The binder covered a largely helical surface on a conserved domain protein from Bacillota, where a phenylalanine and several other nonpolar side chains lay among polar and charged groups.

Target sequence: MFIINWRNVNSVKELKTLGSFKEVKECIRLDTKQKITARGWDDLFKKIKEITTPSEQYFISPSIEYIFYLVELDGEIRMNKLNITSKLFKDKKEAKSWRDKISKLIHPDVCPHAKSSEAMMKLNELYQQMTGRE

The starting design was a 93-residue minibinder: SEQQETRRETLAALRRLYRIYRKAPNKSKQIEPVVIVIQLIEDFLETEPEPDPEIIRLLAELKAVKNEPGEKAAEQIEAIIKGLVDKLEPLAQ

Backbone model:
Amino acid sequence: MFIINWRNVNSVKELKTLGSFKEVKECIRLDTKQKITARGWDDLFKKIKEITTPSEQYFISPSIEYIFYLVELDGEIRMNKLNITSKLFKDKKEAKSWRDKISKLIHPDVCPHAKSSEAMMKLNELYQQMTGRE
Amino acid sequence: SEQQETRRETLAALRRLYRIYRKAPNKSKQIEPVVIVIQLIEDFLETEPEPDPEIIRLLAELKAVKNEPGEKAAEQIEAIIKGLVDKLEPLAQ
């Protein structure tokens, strides 16, 4: 078990002092429960700053936000939060774009959350309703 | 024409929403299809140069009942949506 304080670094040089590239990536994966793909220290630092940038949002990430909307909400509130409109029922290109955008945030391969698969199932159900696909 | 294409697209979407609502189990009949039907018909009426008064009336009835609980309200909603389909069909050919 690695305990590395990666959240408060302000440079790549500082980040390198915390441990090996592999150790830092594994610590971040364990702490955030997200796979971190990075091609080097600079790329890793950039991705870390995206995670640690202060936010006025109530959710840790857009991925968690959309999983919550799909799994825990229903009715008109869910529709509003997911931007489900009549246009999605009239225009299959818009429906596909909408579904693909959300899928990239919540797919279990990208966001290994306990409810990612359930969220994907709900997303696909909504898409099938919009387009008439099976 | 663009107006005729809009009518056909609206009818196709409305038929899908009607099937979704009709086939849902009663405890699972959701406000989501109803809200989308309302938006669909509102947008449709904005594109019609001479909107059908019966479609306007059915929309008003749907808005009035959309939040009413119970099986009687669900039956009323289903009938209103079917009425909208029936009125749109001759307009879309």
């Amino acid at each position: 078990m690695f305990i590395i304080n990666w959240r408060n670094v302000n440079s790549v040089k500082e980040l390198k002092t915390l441990g090996s590239f592999k150790e830092v990536k594994e610590c971040i994966r364990l702490d955030t429960k997200q796979k971190i793909t990075a091609r080097g220290w600079d790329d890793l630092f950039k991705k870390i700053k995206e995670i640690t940038t202060p936010s006025e949002q109530y959710f840790i990430s857009p991925s968690i936000e959309y999983i919550f909307y799909l799994v825990e909400l229903d009715g008109e509130i869910r529709m509003n939060k997911l931007n489900i409109t009549s246009k999605l029922f009239k225009d299959k290109k818009e429906a596909k774009s909408w579904r693909d955008k959300i899928s990239k945030l919540i797919h279990p391969d990208v966001c290994p959350h306990a409810k990612s698969s359930e969220a994907m199932m709900k997303l696909n159900e909504l898409y099938q309703q919009m387009t008439g696909r099976e | 024409s663009e107006q005729q294409e809009t009518r056909r697209e609206t009818l196709a979407a409305l038929r899908r929403l009607y099937r979704i609502y009709r086939k849902a189990p009663n405890k699972s009949k959701q406000i989501e299809p109803v809200v989308i039907v309302i938006q669909l018909i509102e947008d449709f009426l904005e594109t019609e140069p001479e909107p059908d008064p019966e479609i306007i009336r059915l929309l008003a009835e749907l808005k009035a009942v959309k939040n009413e609980p119970g099986e009687k309200a669900a039956e009323q909603i289903e009938a209103i949506i079917k009425g909208l389909v029936d009125k749109l069909e001759p307009l879309a050919q």

Structures and binding outcomes alike were computed, and nothing was measured. Each trial made one or two swaps in the parent, the best binder up to that point. Initially, the binder's first two helices supplied most of the interface, and its third added a salt bridge.

With p.Asp43Glu, in the second helix, the binder was predicted to bind about as before. The longer acid kept the hydrogen bond to target Ser86 and added a salt bridge with target Lys90. The cost of stripping water from two charges may have offset their attraction. The swap was not kept.

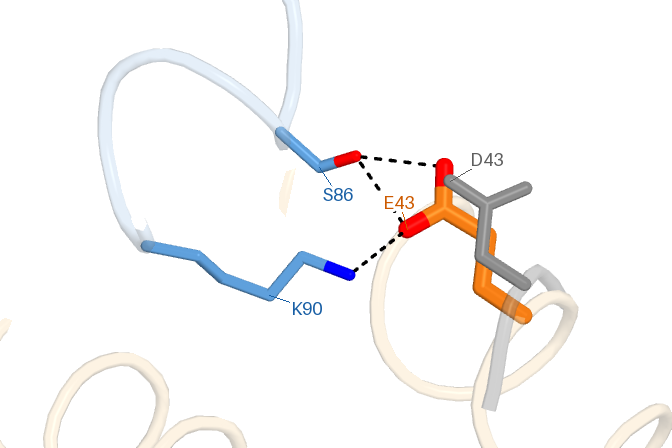
The p.Asp43Glu swap, with the old side chain gray, the new one orange, and target Ser86 and Lys90 blue. Only one of the repeated predictions is pictured each time, with dashes for its possible hydrogen bonds; some don't hold up in repeat predictions, and the text doesn't count them.

Following p.Glu32Ile/p.Asp43Ser, the target was expected to be bound less well than by the parent. Ile32, also in the second helix, still lay against target Gly75 and Met79 but could not form glutamate's salt bridge with Arg78. Ser43 lost the hydrogen bond to target Ser86. Either loss might have mattered, and the parent stayed.

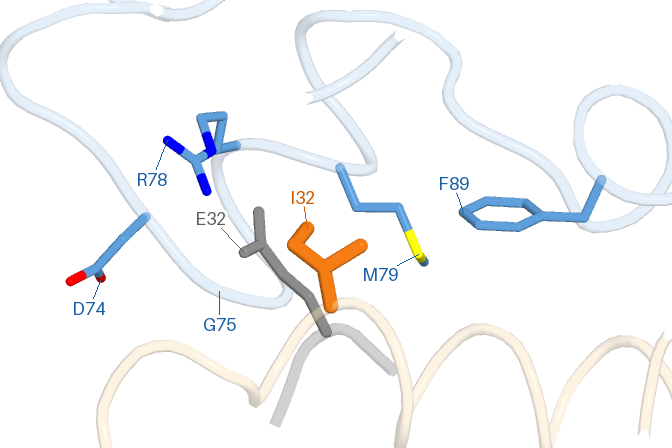
The p.Glu32Ile swap beside target Gly75, Arg78 and Met79.

According to the prediction, p.Ile36Met bound worse than the parent. From the second helix, Ile36 had touched target Met79, Ile84, Thr85, Ser86 and Phe89. Methionine lost Ser86, although binder Gln39 settled against that residue and Thr85. A compact, branched side chain probably suited this site better than a flexible one, and isoleucine remained.

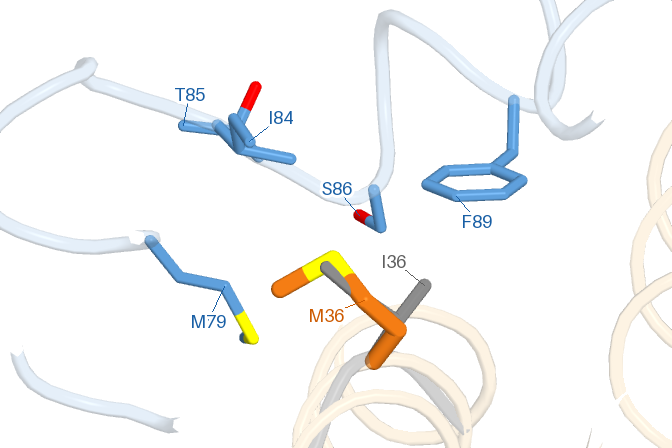
The p.Ile36Met swap among target Met79, Ile84, Thr85, Ser86 and Phe89.

The first-helix swap p.Ala13Trp amounted to a downgrade in modelled binding and was dropped. Alanine had rested on target Phe89, while tryptophan also reached Lys90. The binder shifted, its Ile36 leaving target Ile84 and its Gln39 losing a hydrogen bond to the target's Ser86 backbone. The indole was apparently too bulky for the original arrangement.

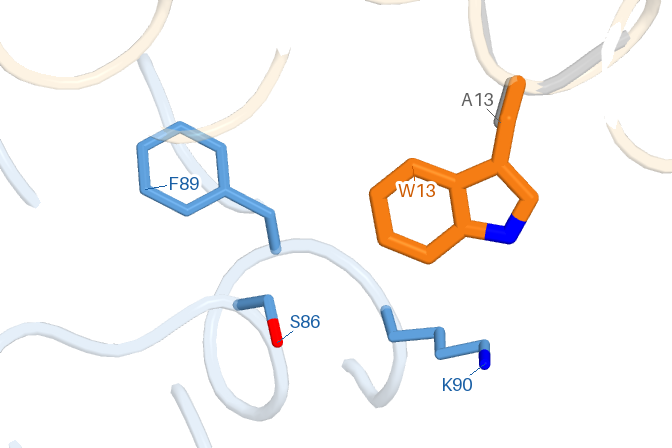
The p.Ala13Trp swap near target Ser86, Phe89 and Lys90, with the old binder superimposed on the new pose.

Computed affinity following p.Ile20Tyr/p.Glu32Val turned out essentially unchanged, so the parent stood. Tyr20, in the first helix, added a hydrogen bond to its existing contact with target Gln129. Val32 exchanged target Gly75 and Arg78 for Phe89 and Gln129. Meanwhile binder Ala13 left target Phe89, and binder Arg16 lost its bond to the target's Met130 backbone. Gains and losses may have cancelled.

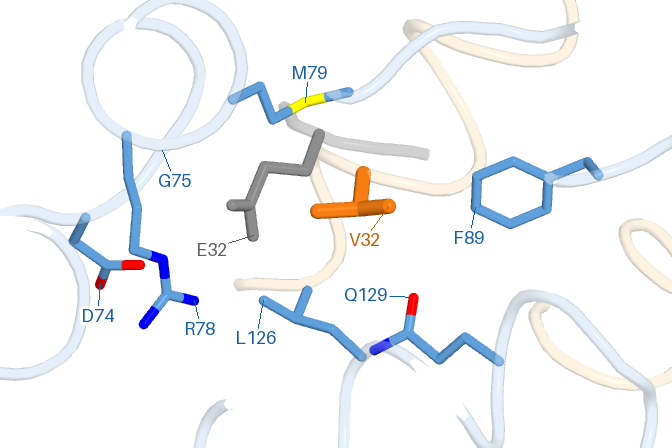
The p.Glu32Val swap with target Gly75, Arg78, Met79, Phe89 and Gln129.

Placed in the parent, p.Tyr21Arg seemed favorable to predicted binding, and it was carried forward. Neither side chain at this first-helix position made lasting contact with the target, so direct contacts did not explain the gain. Elsewhere, binder Ile31 moved from target Gly75 to the nonpolar Phe89 and Leu126. Target Arg78 lost its salt bridge with binder Glu32 but gained a hydrogen bond to the backbone of binder Lys29.

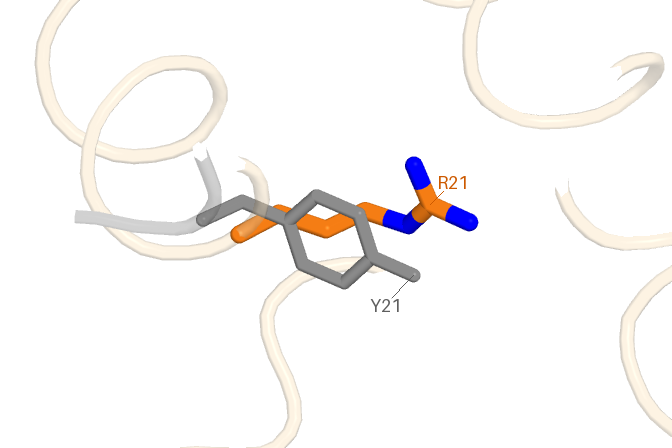
The p.Tyr21Arg swap, with no target residue near enough to be drawn.

Carrying p.Arg16Glu/p.Ile31Trp, the binder was predicted to bind less readily, and both swaps were discarded. Arg16, in the first helix, had donated hydrogen bonds to the target backbone at Phe89 and Met130. Glutamate could not do so and merely leaned on target Lys90. Trp31, in the second helix, kept target Gln129 but lost Phe89 and Leu126, and the binder changed position. Either swap could have been responsible.

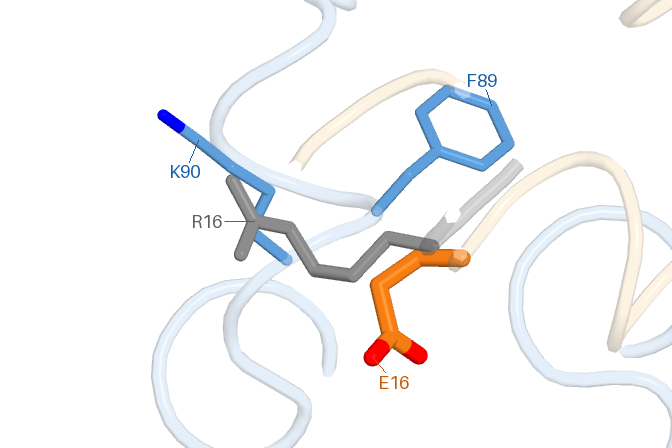
The p.Arg16Glu swap near target Phe89 and Lys90, with the old binder superimposed on the new pose.

After p.Lys29Glu/p.Ile36Asp, the target was expected to be bound far worse than by the parent, which was retained. The variant could not be placed reliably. Lys29, in the second helix, had made hydrogen bonds to target Val71 and Arg78, while Ile36 had occupied the patch around target Met79 and Phe89. Burying a carboxylate there would plausibly be costly, though the trial did not isolate that effect.

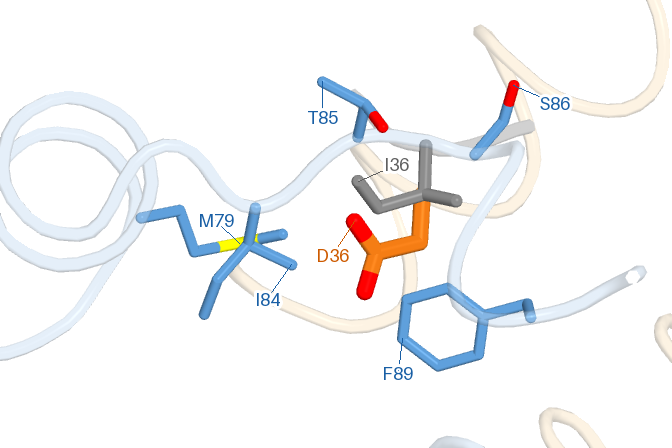
The p.Ile36Asp swap with target Met79, Ile84, Thr85, Ser86 and Phe89.

The prediction had p.Arg16Val/p.Ile36Tyr binding worse than the parent, and the pair was set aside. Val16 touched target Gly132 but lacked arginine's hydrogen bonds. Tyr36 lost target Ser86 while bonding to the Ile84 backbone, and binder Arg19 bonded to the backbone of target Gly132. These new bonds apparently did not repay what was given up.

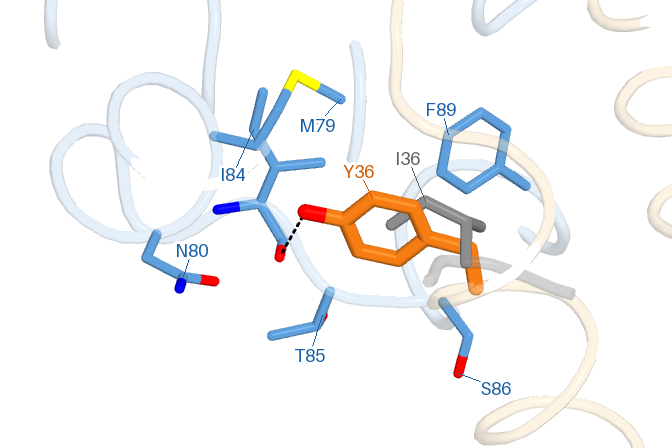
The p.Ile36Tyr swap among target Met79, Ile84, Thr85, Ser86 and Phe89.

The pair p.Ala13Arg/p.Glu32Ala represented a severe downgrade in computed binding and was not adopted. No dependable bound arrangement emerged. In the parent, Ala13 had sat against target Phe89 and Lys90, and Glu32 against target Gly75, Glu76 and Met79. Arginine may have brought bulk and like charge too near the lysine, while alanine at position 32 offered little surface for packing.

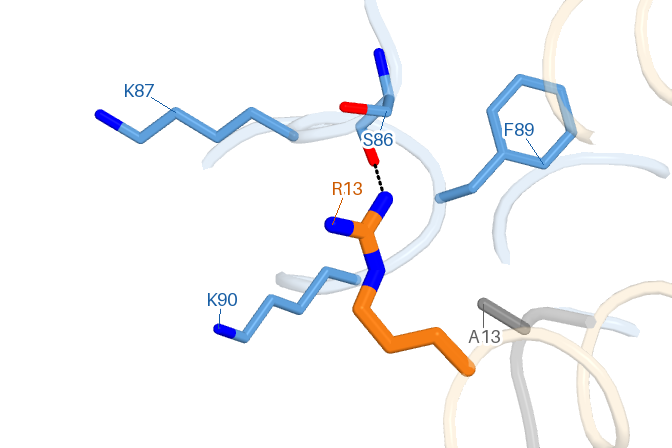
The p.Ala13Arg swap beside target Ser86, Lys87, Phe89 and Lys90.

Predicted affinity following p.Lys29Ser/p.Asp43Glu came out higher, and this variant became the parent. Ser29 gave up lysine's hydrogen bonds and only grazed target Gln129. Glu43 again engaged target Ser86 and Lys90, and binder Ile31 gained contact with target Ile84. Since Glu43 alone had been neutral in an earlier parent, the benefit may have come from Ser29 or from the combination.

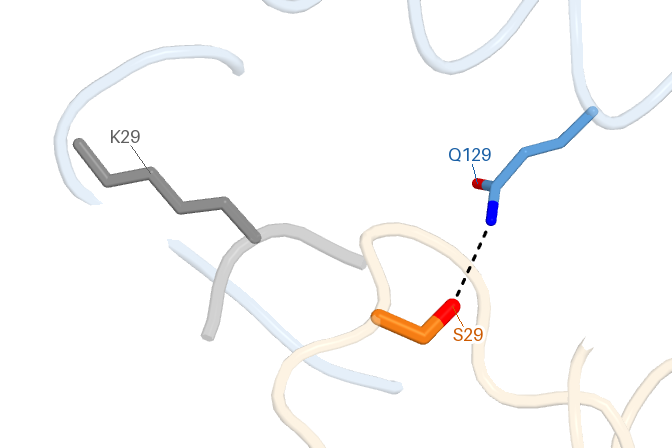
The p.Lys29Ser swap near target Gln129, with the old binder superimposed on the new pose.

In this parent, p.Leu40Lys/p.Lys66Tyr appeared highly unfavorable to modelled binding and was rejected. The variant's position on the target was uncertain. Leu40, in the second helix, had lain against target Ser86 and Lys90, so a lysine there risked charge repulsion. Tyrosine at position 66 removed the charge behind the third helix's salt bridge with target Glu76. Both could have contributed.

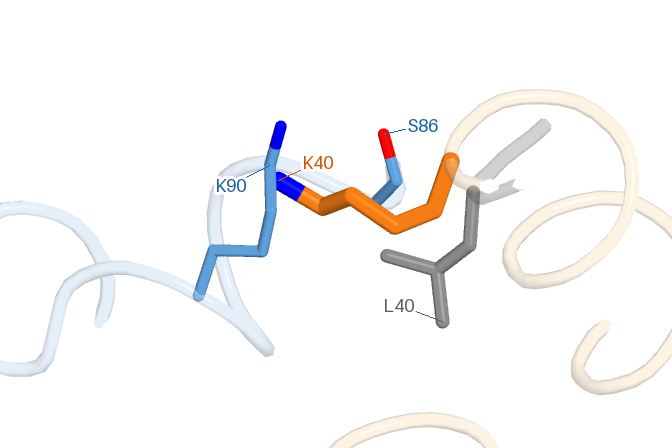
The p.Leu40Lys swap near target Ser86 and Lys90, with the variant superimposed on the earlier design's pose.

With p.Ile31Met/p.Glu32Ser, the binder was predicted to bind much less readily, and the parent stayed. Met31 kept target Phe89 and Gln129 but traded Ile84 and Leu126 for Met79. Ser32 lost target Met79 and touched only Gly75. Together the swaps seem to have thinned the cover over the target's nonpolar surface.

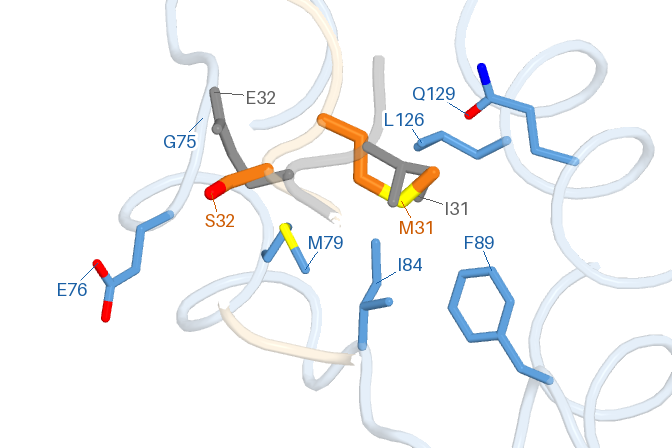
The p.Ile31Met/p.Glu32Ser swaps with target Gly75, Met79, Ile84, Phe89, Leu126 and Gln129.

Following p.Ala13Met/p.Glu43His, the target was expected to be bound much more weakly than by the parent, and neither swap was kept. Met13 reached target Lys90 as well as Phe89. His43, however, lost the hydrogen bond to target Ser86 and the salt bridge with Lys90, and binder Leu40 parted from both. That stretch of the second helix appeared to have loosened, through either swap or both.

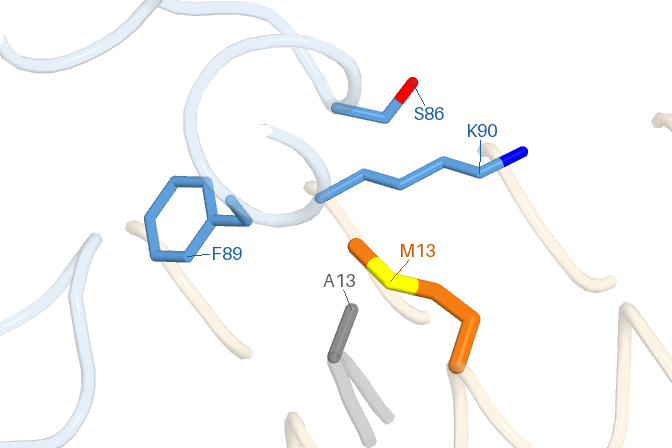
The p.Ala13Met swap beside target Ser86, Phe89 and Lys90.

According to the prediction, p.Ala13Val/p.Glu32Met bound better than the parent, which it replaced. Val13 touched target Phe89 and Lys90, while Met32 left target Gly75 to lie against Met79, Phe89 and Leu126. The binder shifted: its Ile31 withdrew from target Ile84, Phe89 and Leu126, its Ser28 formed a hydrogen bond to target Asp74, and its Glu9 met target Lys90. Methionine plausibly suited the nonpolar patch better than glutamate, but neither swap was tested alone.

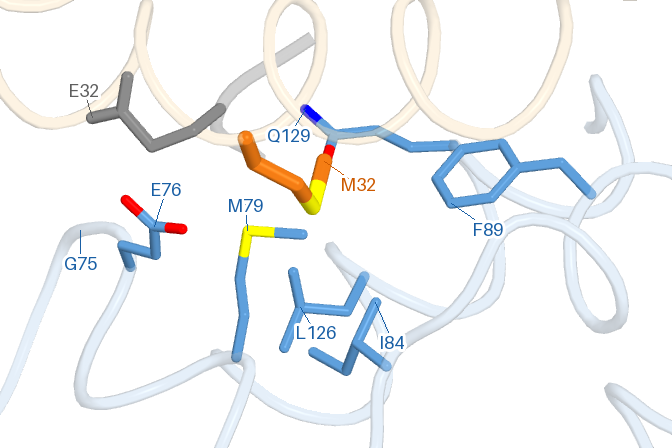
The p.Glu32Met swap among target Gly75, Met79, Ile84, Phe89 and Leu126.

The pair p.Arg16Lys/p.Ile20Lys counted as a downgrade in predicted binding and was dropped. Lys16 kept the bond to the target backbone at Met130 but not at Phe89. Lys20 bonded to the target backbone at Gln129 and Gly132, and binder Arg19 paired with target Glu134. Yet binder Ser28 and Ile36 lost target Asp74 and Ile84, respectively. Extra contacts at the target's tail apparently did not compensate.

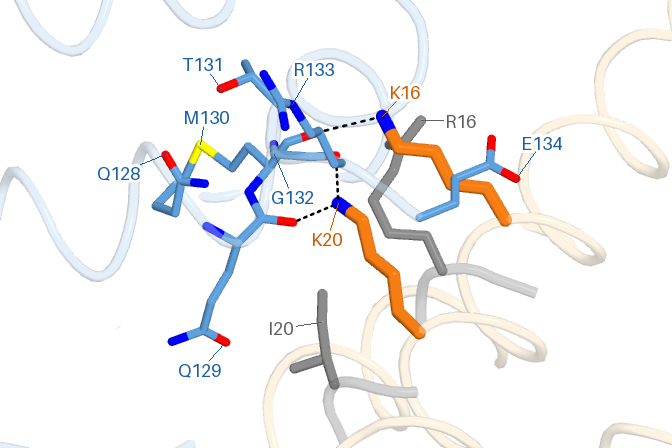
The p.Arg16Lys/p.Ile20Lys swaps beside the target segment from Gln128 to Glu134.

Modelled affinity following p.Val35Ile turned out about the same, and valine was retained. Both side chains reached from the second helix to target Glu76 and Met79, so the additional carbon seemed to be tolerated without finding a new partner.

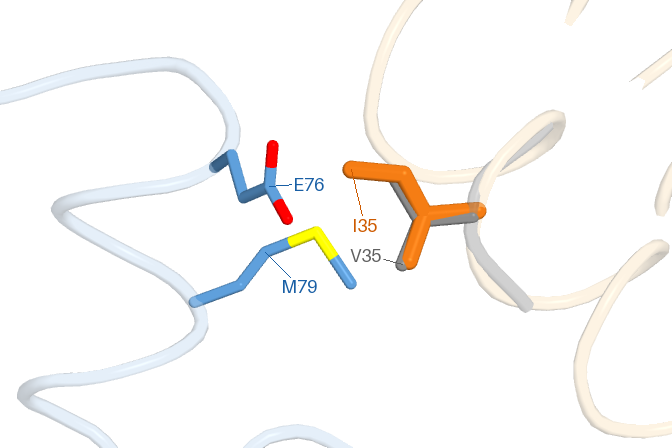
The p.Val35Ile swap against target Glu76 and Met79.

The best design overall carried p.Ala13Val/p.Tyr21Arg/p.Lys29Ser/p.Glu32Met/p.Asp43Glu. It was predicted to bind far better than the starting design, through a confidently modelled interface.

Final sequence: SEQQETRRETLAVLRRLYRIRRKAPNKSSQIMPVVIVIQLIEEFLETEPEPDPEIIRLLAELKAVKNEPGEKAAEQIEAIIKGLVDKLEPLAQ

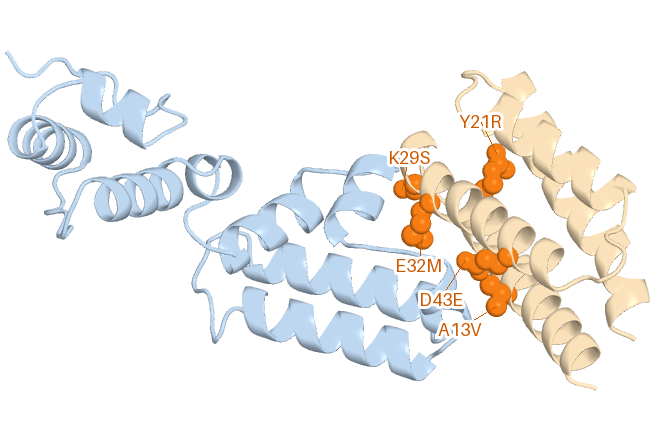
The final complex, with the target pale blue, the binder pale orange, and side chains that differ from the start as orange spheres.

The predictions favored a binder that covered target Met79, Ile84, Phe89 and Leu126 with well-fitted nonpolar side chains: isoleucine at position 36, methionine at 32 together with valine at 13, and Leu17 alongside. Either valine or isoleucine served at 35. Around this center they favored polar anchors, with binder Arg16 and Gln39 bonding to the target backbone, an acid at 43 facing target Ser86 and Lys90, and binder Ser28 and Lys66 meeting target Asp74 and Glu76. Binder Arg21 helped, apparently indirectly, and Ser29 accompanied a further gain.

They disfavored tryptophan at binder position 13 and every variant that replaced Ile36. On the less certain evidence of paired swaps, they also argued against replacing Arg16, removing the acid at 43, shrinking position 32 to alanine or serine, exchanging Ile31 for tryptophan or methionine, and placing a positive charge at 13 or 40, next to target Lys90.